Designing a minibinder for a Mycoplasmopsis felis RecO domain protein

The surface this binder covers is mostly helical, a patch of alanines, leucines and aromatic rings with a few charged side chains alongside. It belongs to the recombination protein O N-terminal domain-containing protein of Mycoplasmopsis felis.

Target sequence: MINGIVLEIHQTGENDFLVSFFTSNDLLTLYTQGLNKQTSKNRNNLQIGSIVEIEYFKARLKDKIGRMKKVNLLVNISLIDIKINLFVSDIVKLFKNINQKNHLYNEYLTHIKKINQDNVDLFLAYFYAQAHYLFWCPT

Starting binder sequence: DFVSEVLRLARRNPRFGRYFRIFLRYAFRALKRGETDYDDFIRDFSRRSGFDPREDRFFNRLFRRLFDEFRDFVREIA

Backbone model:
Amino acid sequence: MINGIVLEIHQTGENDFLVSFFTSNDLLTLYTQGLNKQTSKNRNNLQIGSIVEIEYFKARLKDKIGRMKKVNLLVNISLIDIKINLFVSDIVKLFKNINQKNHLYNEYLTHIKKINQDNVDLFLAYFYAQAHYLFWCPT
Amino acid sequence: DFVSEVLRLARRNPRFGRYFRIFLRYAFRALKRGETDYDDFIRDFSRRSGFDPREDRFFNRLFRRLFDEFRDFVREIA
Repeated sequence: MINGIVLEIHQTGENDFLVSFFTSNDLLTLYTQGLNKQTSKNRNNLQIGSIVEIEYFKARLKDKIGRMKKVNLLVNISLIDIKINLFVSDIVKLFKNINQKNHLYNEYLTHIKKINQDNVDLFLAYFYAQAHYLFWCPT
Repeated sequence: DFVSEVLRLARRNPRFGRYFRIFLRYAFRALKRGETDYDDFIRDFSRRSGFDPREDRFFNRLFRRLFDEFRDFVREIA
């Protein structure tokens, strides 16, 4: 079981989905079925940019994708505000490029509830700067 | 609103965007260490980055205002 930020939900077949998560350890992609069904409990908990608790089965083979069992919503972020929506879109793009152990997950968890339409662009600049700090910086 | 306009400029102009991202890295690092004087910061930034915003009145006013906004922000979230 691990916590992560929901980055992307990709339908790969009629009932087949790949869900990508950003964690403090790496990028996690999991397979699931049935997210297109209105009765799916996981559907409502998989909101882009929200933080979830993820229960999953690891793949038996190293190059295979594991299976999502259950997700529980920990911190919701509403995408109704256009500025927040754009912020989350930019964060998703940034975090998709970070497939390594990091502290950006914890920074997001720490600040997600403080982010609003008045400060969201400052937070975006802050996360861009934090991503550069994580990667090697010439002195 | 001001920071929003600067972010929009950085997305549209690749050259400015490159300098802006370098500025972000150095500015937030300096502010987290407690360096709050723009004139000291921008001198060191110019030396390290090879780009001197002080040579252009528009860029100097822009980066000074950004630094002030970021200083207040870092103080608020500390």

The binder has 78 residues and meets the target with helices 1, 2 and 4. Every mutation is in the binder, and every residue numbered above 78 here is the target's. Each mutant is made from, and compared with, the best design so far, called the reference. All structures and binding effects are computed rather than measured, so they may be mistaken.

1. What does R11H + I77V do? R11, on helix 1, forms a salt bridge with target D90, while I77, on helix 4, rests against H111, F123 and Y126. Result: the modelled interface deteriorates sharply. H11 only grazes T139, V77 keeps just F123, and the binder shifts, with its K32 gaining a hydrogen bond to Y126. Losing the charge pair, the packing or both could be responsible.

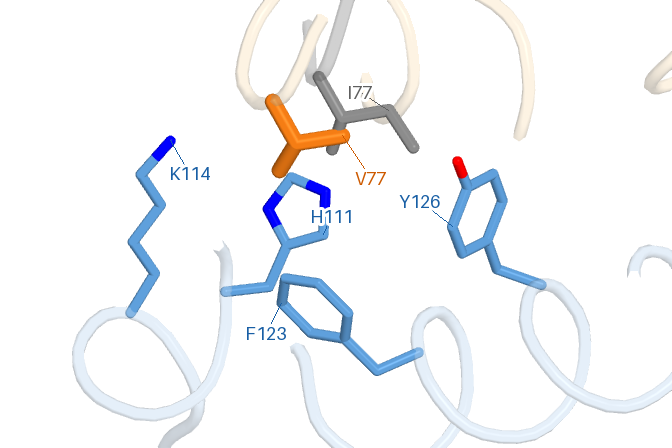
I77V is shown with the old side chain in gray, the new one in orange, and target H111, K114, F123 and Y126 in blue. Each close-up shows one of several predicted models, with close polar atoms joined by dashes; the text follows the consensus of the predictions, so the two can differ.

2. How does F28L fare? This helix 2 ring lies against target A125, Y126 and A129. Result: the predicted effect is positive, and the mutant becomes the reference. L28 sits against A129 and Q130. Elsewhere, binder L7 gains L124, and F70 trades L122 for Y126. The smaller hydrophobic side chain may let the neighboring helices settle more comfortably.

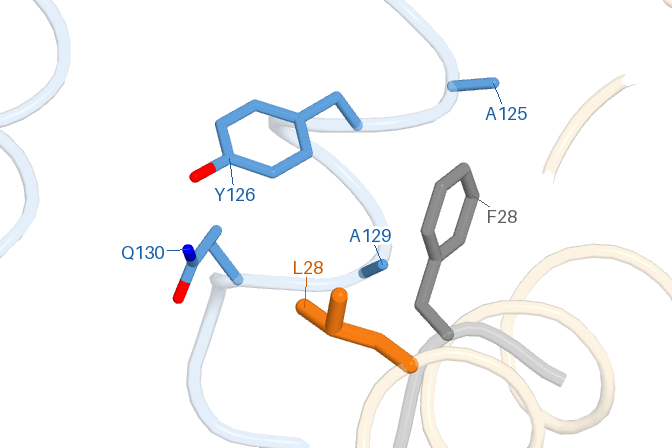
F28L is shown with target A125, Y126, A129 and Q130.

3. What happens with R18K + L24K? On helix 2, R18 has no lasting contact with the target, while L24 covers A125 and A129. Result: the mutant is far less likely to bind, by the model, and cannot be placed reliably. Burying a lysine's charge against alanines is the likelier cause, though neither mutation is tested alone.

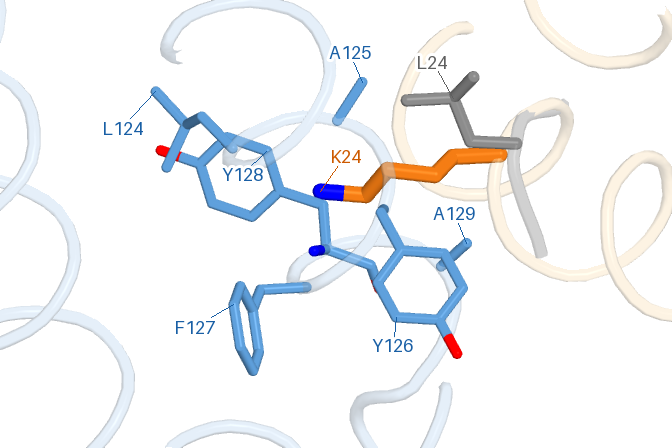
L24K is overlaid on the reference pose beside target residues L124 to A129.

4. What comes of P14I + F70A? P14, on helix 2, makes no steady contact, and F70, on helix 4, spans target A125, Y126 and A129. Result: the predicted effect is strongly negative. No convincing bound arrangement emerges. Alanine probably leaves a gap where the ring was, although replacing the proline could also alter the backbone.

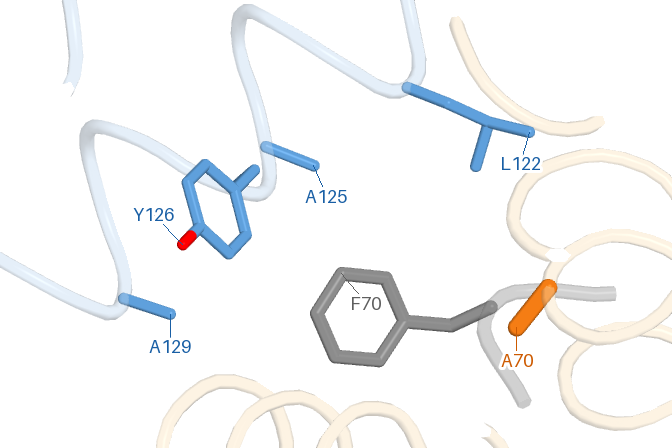
F70A appears with target L122, A125, Y126 and A129.

5. What does R21Y change? This helix 2 arginine lies along the target's Y128 and F135. Result: the modelled interface is about as good as before, and the reference stays. Y21 keeps Y128 but not F135, while binder D1 picks up a salt bridge with K83. Either a long side chain or a ring seems able to cover Y128.

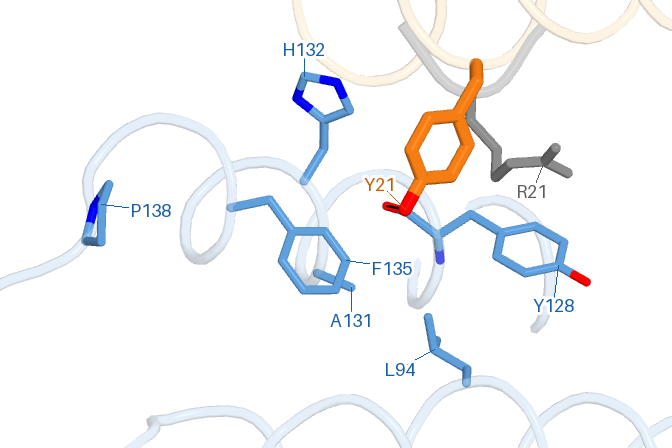
R21Y is drawn near target Y128, H132 and F135.

6. How does L7E + L28I turn out? L7, on helix 1, touches target D121 and L124, and L28 touches A129 and Q130. Result: by the model, binding becomes much less likely, with no dependable pose. Glutamate would put a negative charge beside D121, a plausible source of repulsion. Isoleucine, which branches close to the backbone, might also fit position 28 poorly.

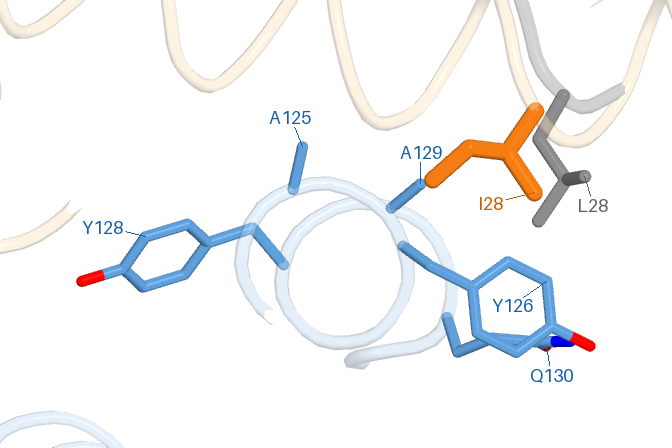
L28I is laid onto the reference pose with target A125, Y126, A129 and Q130.

7. What follows from F73D + I77S? On helix 4, F73 nestles against target L122, F123 and Y126, and I77 against H111, F123 and Y126. Result: the modelled interface deteriorates severely, leaving the binder's position uncertain. Small polar side chains are probably poor partners for this oily patch, but the loss cannot be divided between them.

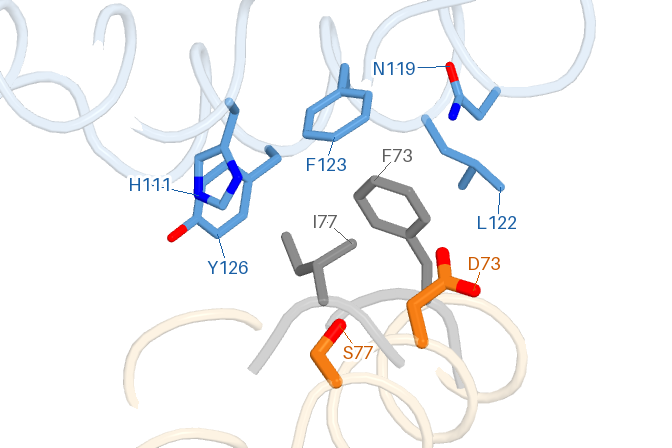
F73D + I77S is superimposed on the reference pose near target H111, L122, F123 and Y126.

8. What is the effect of D1N? D1 sits in the loop at the start of the binder, without a regular partner on the target. Result: the predicted effect is neutral, and the mutation is not kept. N1 merely brushes K83 and D121, suggesting that the side chain's charge matters little here.

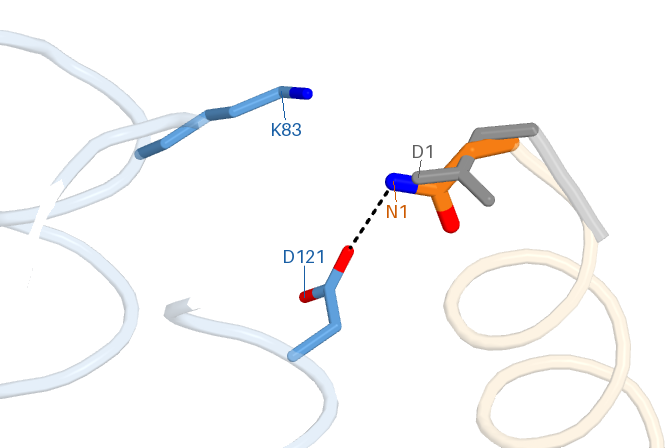
D1N is shown beside target K83 and D121.

9. What about L7N? The leucine leans on target D121 and L124, and asparagine is similar in size but polar. Result: the mutant is much less likely to bind, by the model. N7 hydrogen bonds to the backbone of D121, and binder D1 pairs with K83, but the leucine's packing is gone. The new polar contacts apparently cannot replace it.

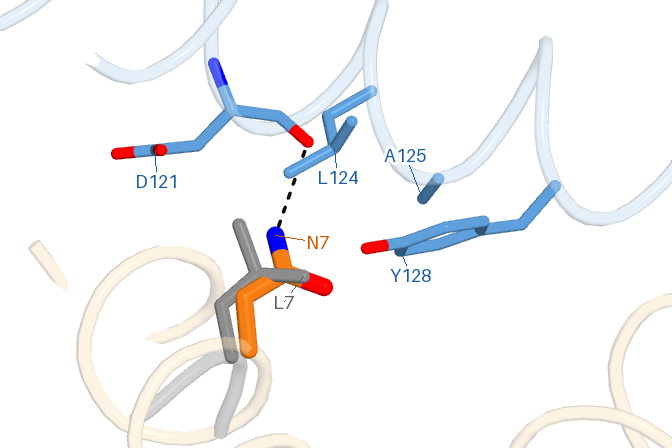
L7N appears among target D121, L124, A125 and Y128.

10. How does F70D fare? It puts a carboxylate in place of the ring covering target A125, Y126 and A129. Result: the predicted effect is heavily negative, and no reliable complex forms in the model. Aspartate would both remove bulk and bring a charge to a largely nonpolar surface. Position 70 is therefore sensitive even with P14 intact.

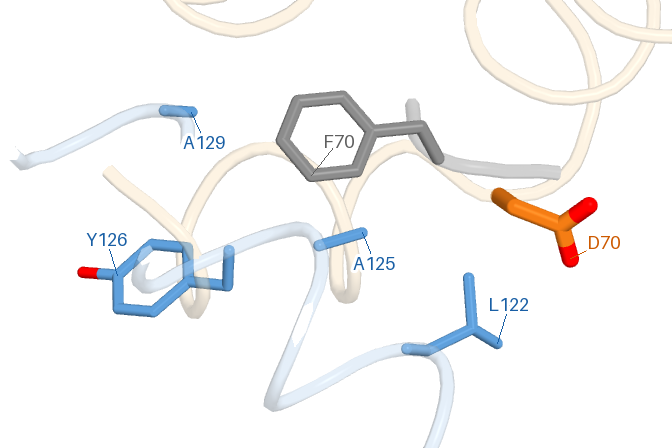
F70D is overlaid on the reference pose with target L122, A125, Y126 and A129.

11. What does P14Y + F73I do? P14 has no stable target partner, while F73 contacts L122, F123 and Y126. Result: the modelled interface deteriorates greatly, with no well-defined pose. Isoleucine is still hydrophobic, so position 73 may need the reach or flat shape of a ring. However, P14 is never changed alone, and losing it could also be the cause.

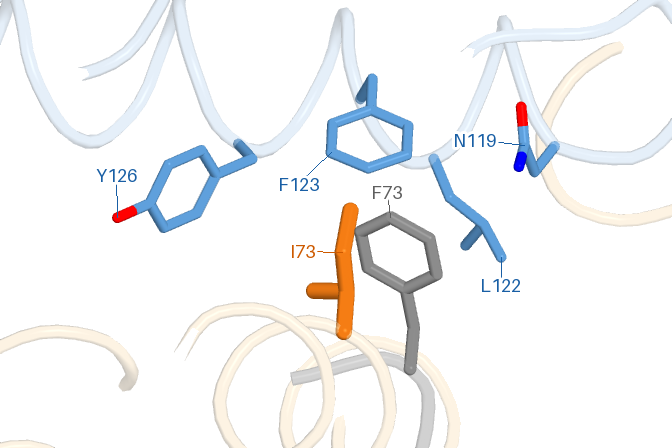
F73I is drawn with target N119, L122, F123 and Y126.

12. What happens with R25G + Y26F? On helix 2, R25 lies against target H132 and Y133, and Y26 makes no consistent contact. Result: the mutant is more likely to bind, by the model, and both mutations join F28L in the reference. G25 only skims A129 and H132, while F26 settles against H132 and W136. Removing the arginine may make room for the neighboring ring, though neither mutation can be credited separately.

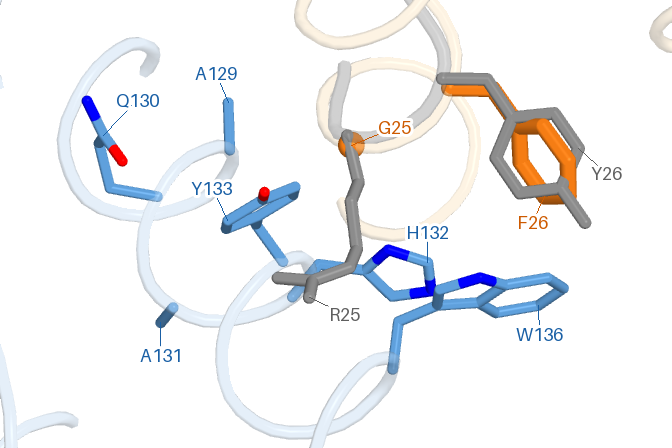
R25G + Y26F is shown with target A129, H132, Y133 and W136.

13. What does S4A change? The hydroxyl of S4, on helix 1, hydrogen bonds to target K83 and D121. Result: the mutant is about equally likely to bind, by the model, so S4 stays. Alanine loses those bonds and barely reaches D121. They may be worth little because water can satisfy the same groups.

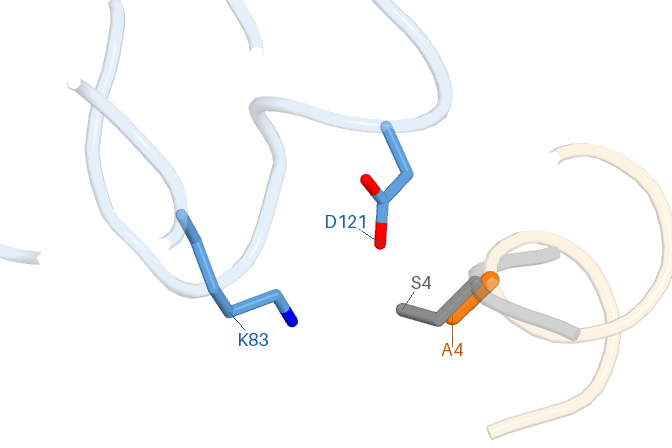
S4A appears next to target K83 and D121.

14. How does F70N turn out? Here an uncharged amide replaces the ring lying across target A125, Y126 and A129. Result: the predicted effect is strongly negative, and the binder has no clear placement. Since asparagine fares as poorly as aspartate, lost hydrophobic bulk is a better explanation than charge alone.

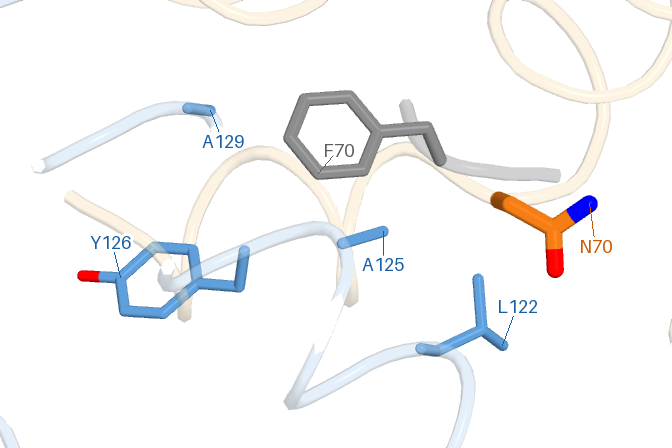
F70N is laid onto the reference pose beside target L122, A125, Y126 and A129.

15. What comes of L7A? This trims the leucine touching target D121 and L124 to a methyl group. Result: the modelled interface deteriorates badly. A7 holds no lasting contact with the target. Taken with L7N, this suggests that the position needs both length and nonpolar character.

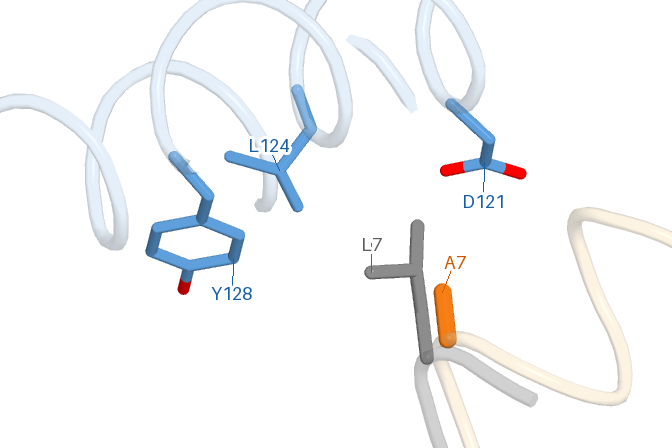
L7A is shown with target D121, L124 and Y128.

16. What is the effect of F20W + F26S? On helix 2, F20 meets target Y128, and F26 meets H132 and W136. Result: binding is far less likely, by the model. W20 only grazes A125, and S26 loses hold of the target. Binder V3 also parts from D121, S4 from K83, and R21 from Y128. An oversized ring at 20, a missing one at 26, or both may unsettle the wider interface.

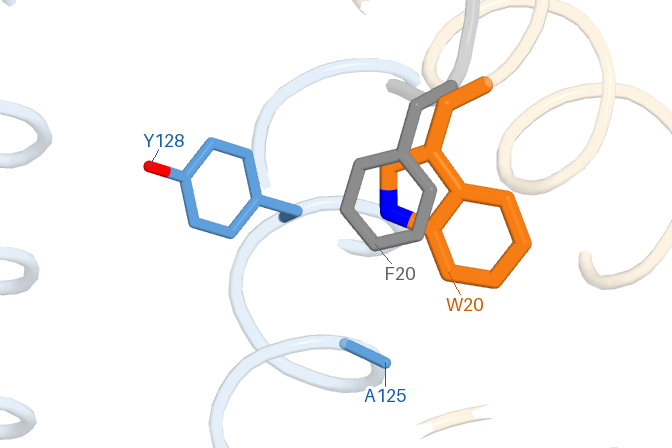
F20W is drawn beside target A125 and Y128.

17. What about R21Y + I22N? In the current reference R21 rests on target Y128, and its helix 2 neighbor I22 lightly touches H132. Result: the predicted effect is roughly neutral, and neither mutation is kept. Y21 contacts Y128 and H132 and hydrogen bonds to the H132 backbone, and N22 also hydrogen bonds to H132. These gains may be offset as binder S4 loses K83 and F20 loses Y128.

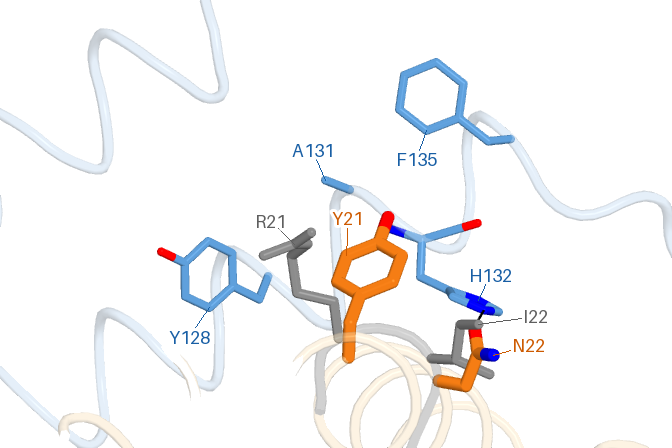
R21Y + I22N appears with target Y128, A131, H132 and F135.

18. How does F70L fare? The ring against target A125, Y126 and A129 gives way to a smaller hydrophobic side chain. Result: the modelled interface deteriorates, though less than with the other replacements here. L70 makes no steady contact, and binder S4 loses its bond to K83, while I22 gains packing against H132. Leucine seems to offer suitable chemistry without the ring's reach.

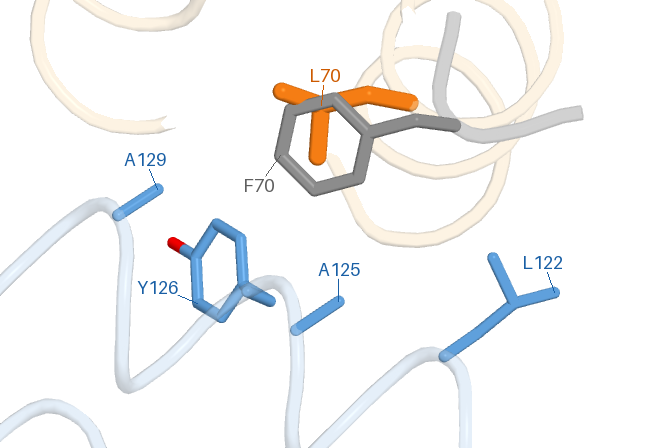
F70L is shown with target L122, A125, Y126 and A129.

The best design overall is mutant 12, which carries F28L + R25G + Y26F. By the model, it is far more likely to bind than the starting design, and its interface is predicted with confidence.

Final binder sequence: DFVSEVLRLARRNPRFGRYFRIFLGFALRALKRGETDYDDFIRDFSRRSGFDPREDRFFNRLFRRLFDEFRDFVREIA

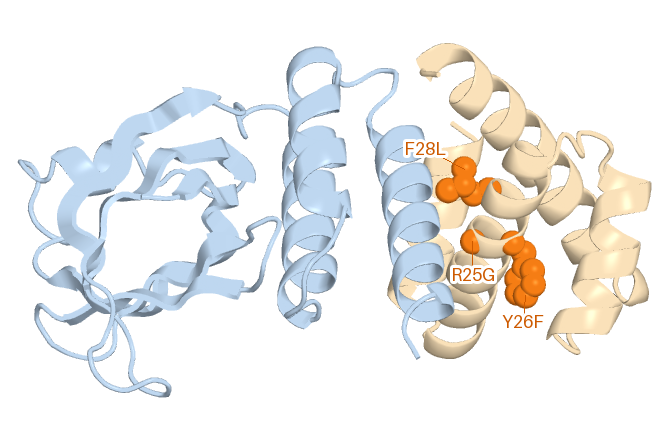
The whole final complex shows the target in pale blue and the binder in pale orange, with the side chains that differ from the start as orange spheres.

For this target, the predictions favor well-fitted hydrophobic side chains along the stretch from D121 to W136. The clearest cases are binder F70, whose ring covers A125, Y126 and A129, and L7, which reaches D121 and L124. At position 28, leucine is preferred to phenylalanine. Paired mutations suggest, less firmly, keeping leucine at 24 over the target's alanines, phenylalanine at 73 and isoleucine at 77 against F123 and Y126, and phenylalanine at 20 beside Y128. They also support glycine at 25 together with phenylalanine at 26, next to H132 and W136.

Positions 1, 4, 21 and 22 tolerate the substitutions tried, and added hydrogen bonds bring no clear predicted gain. The salt bridge from binder R11 to target D90 may be worth keeping, although it is never tested alone. Above all, the predictions argue against shrinking the side chains at 7 and 70, or putting polar and charged groups where the binder covers the target's nonpolar surface.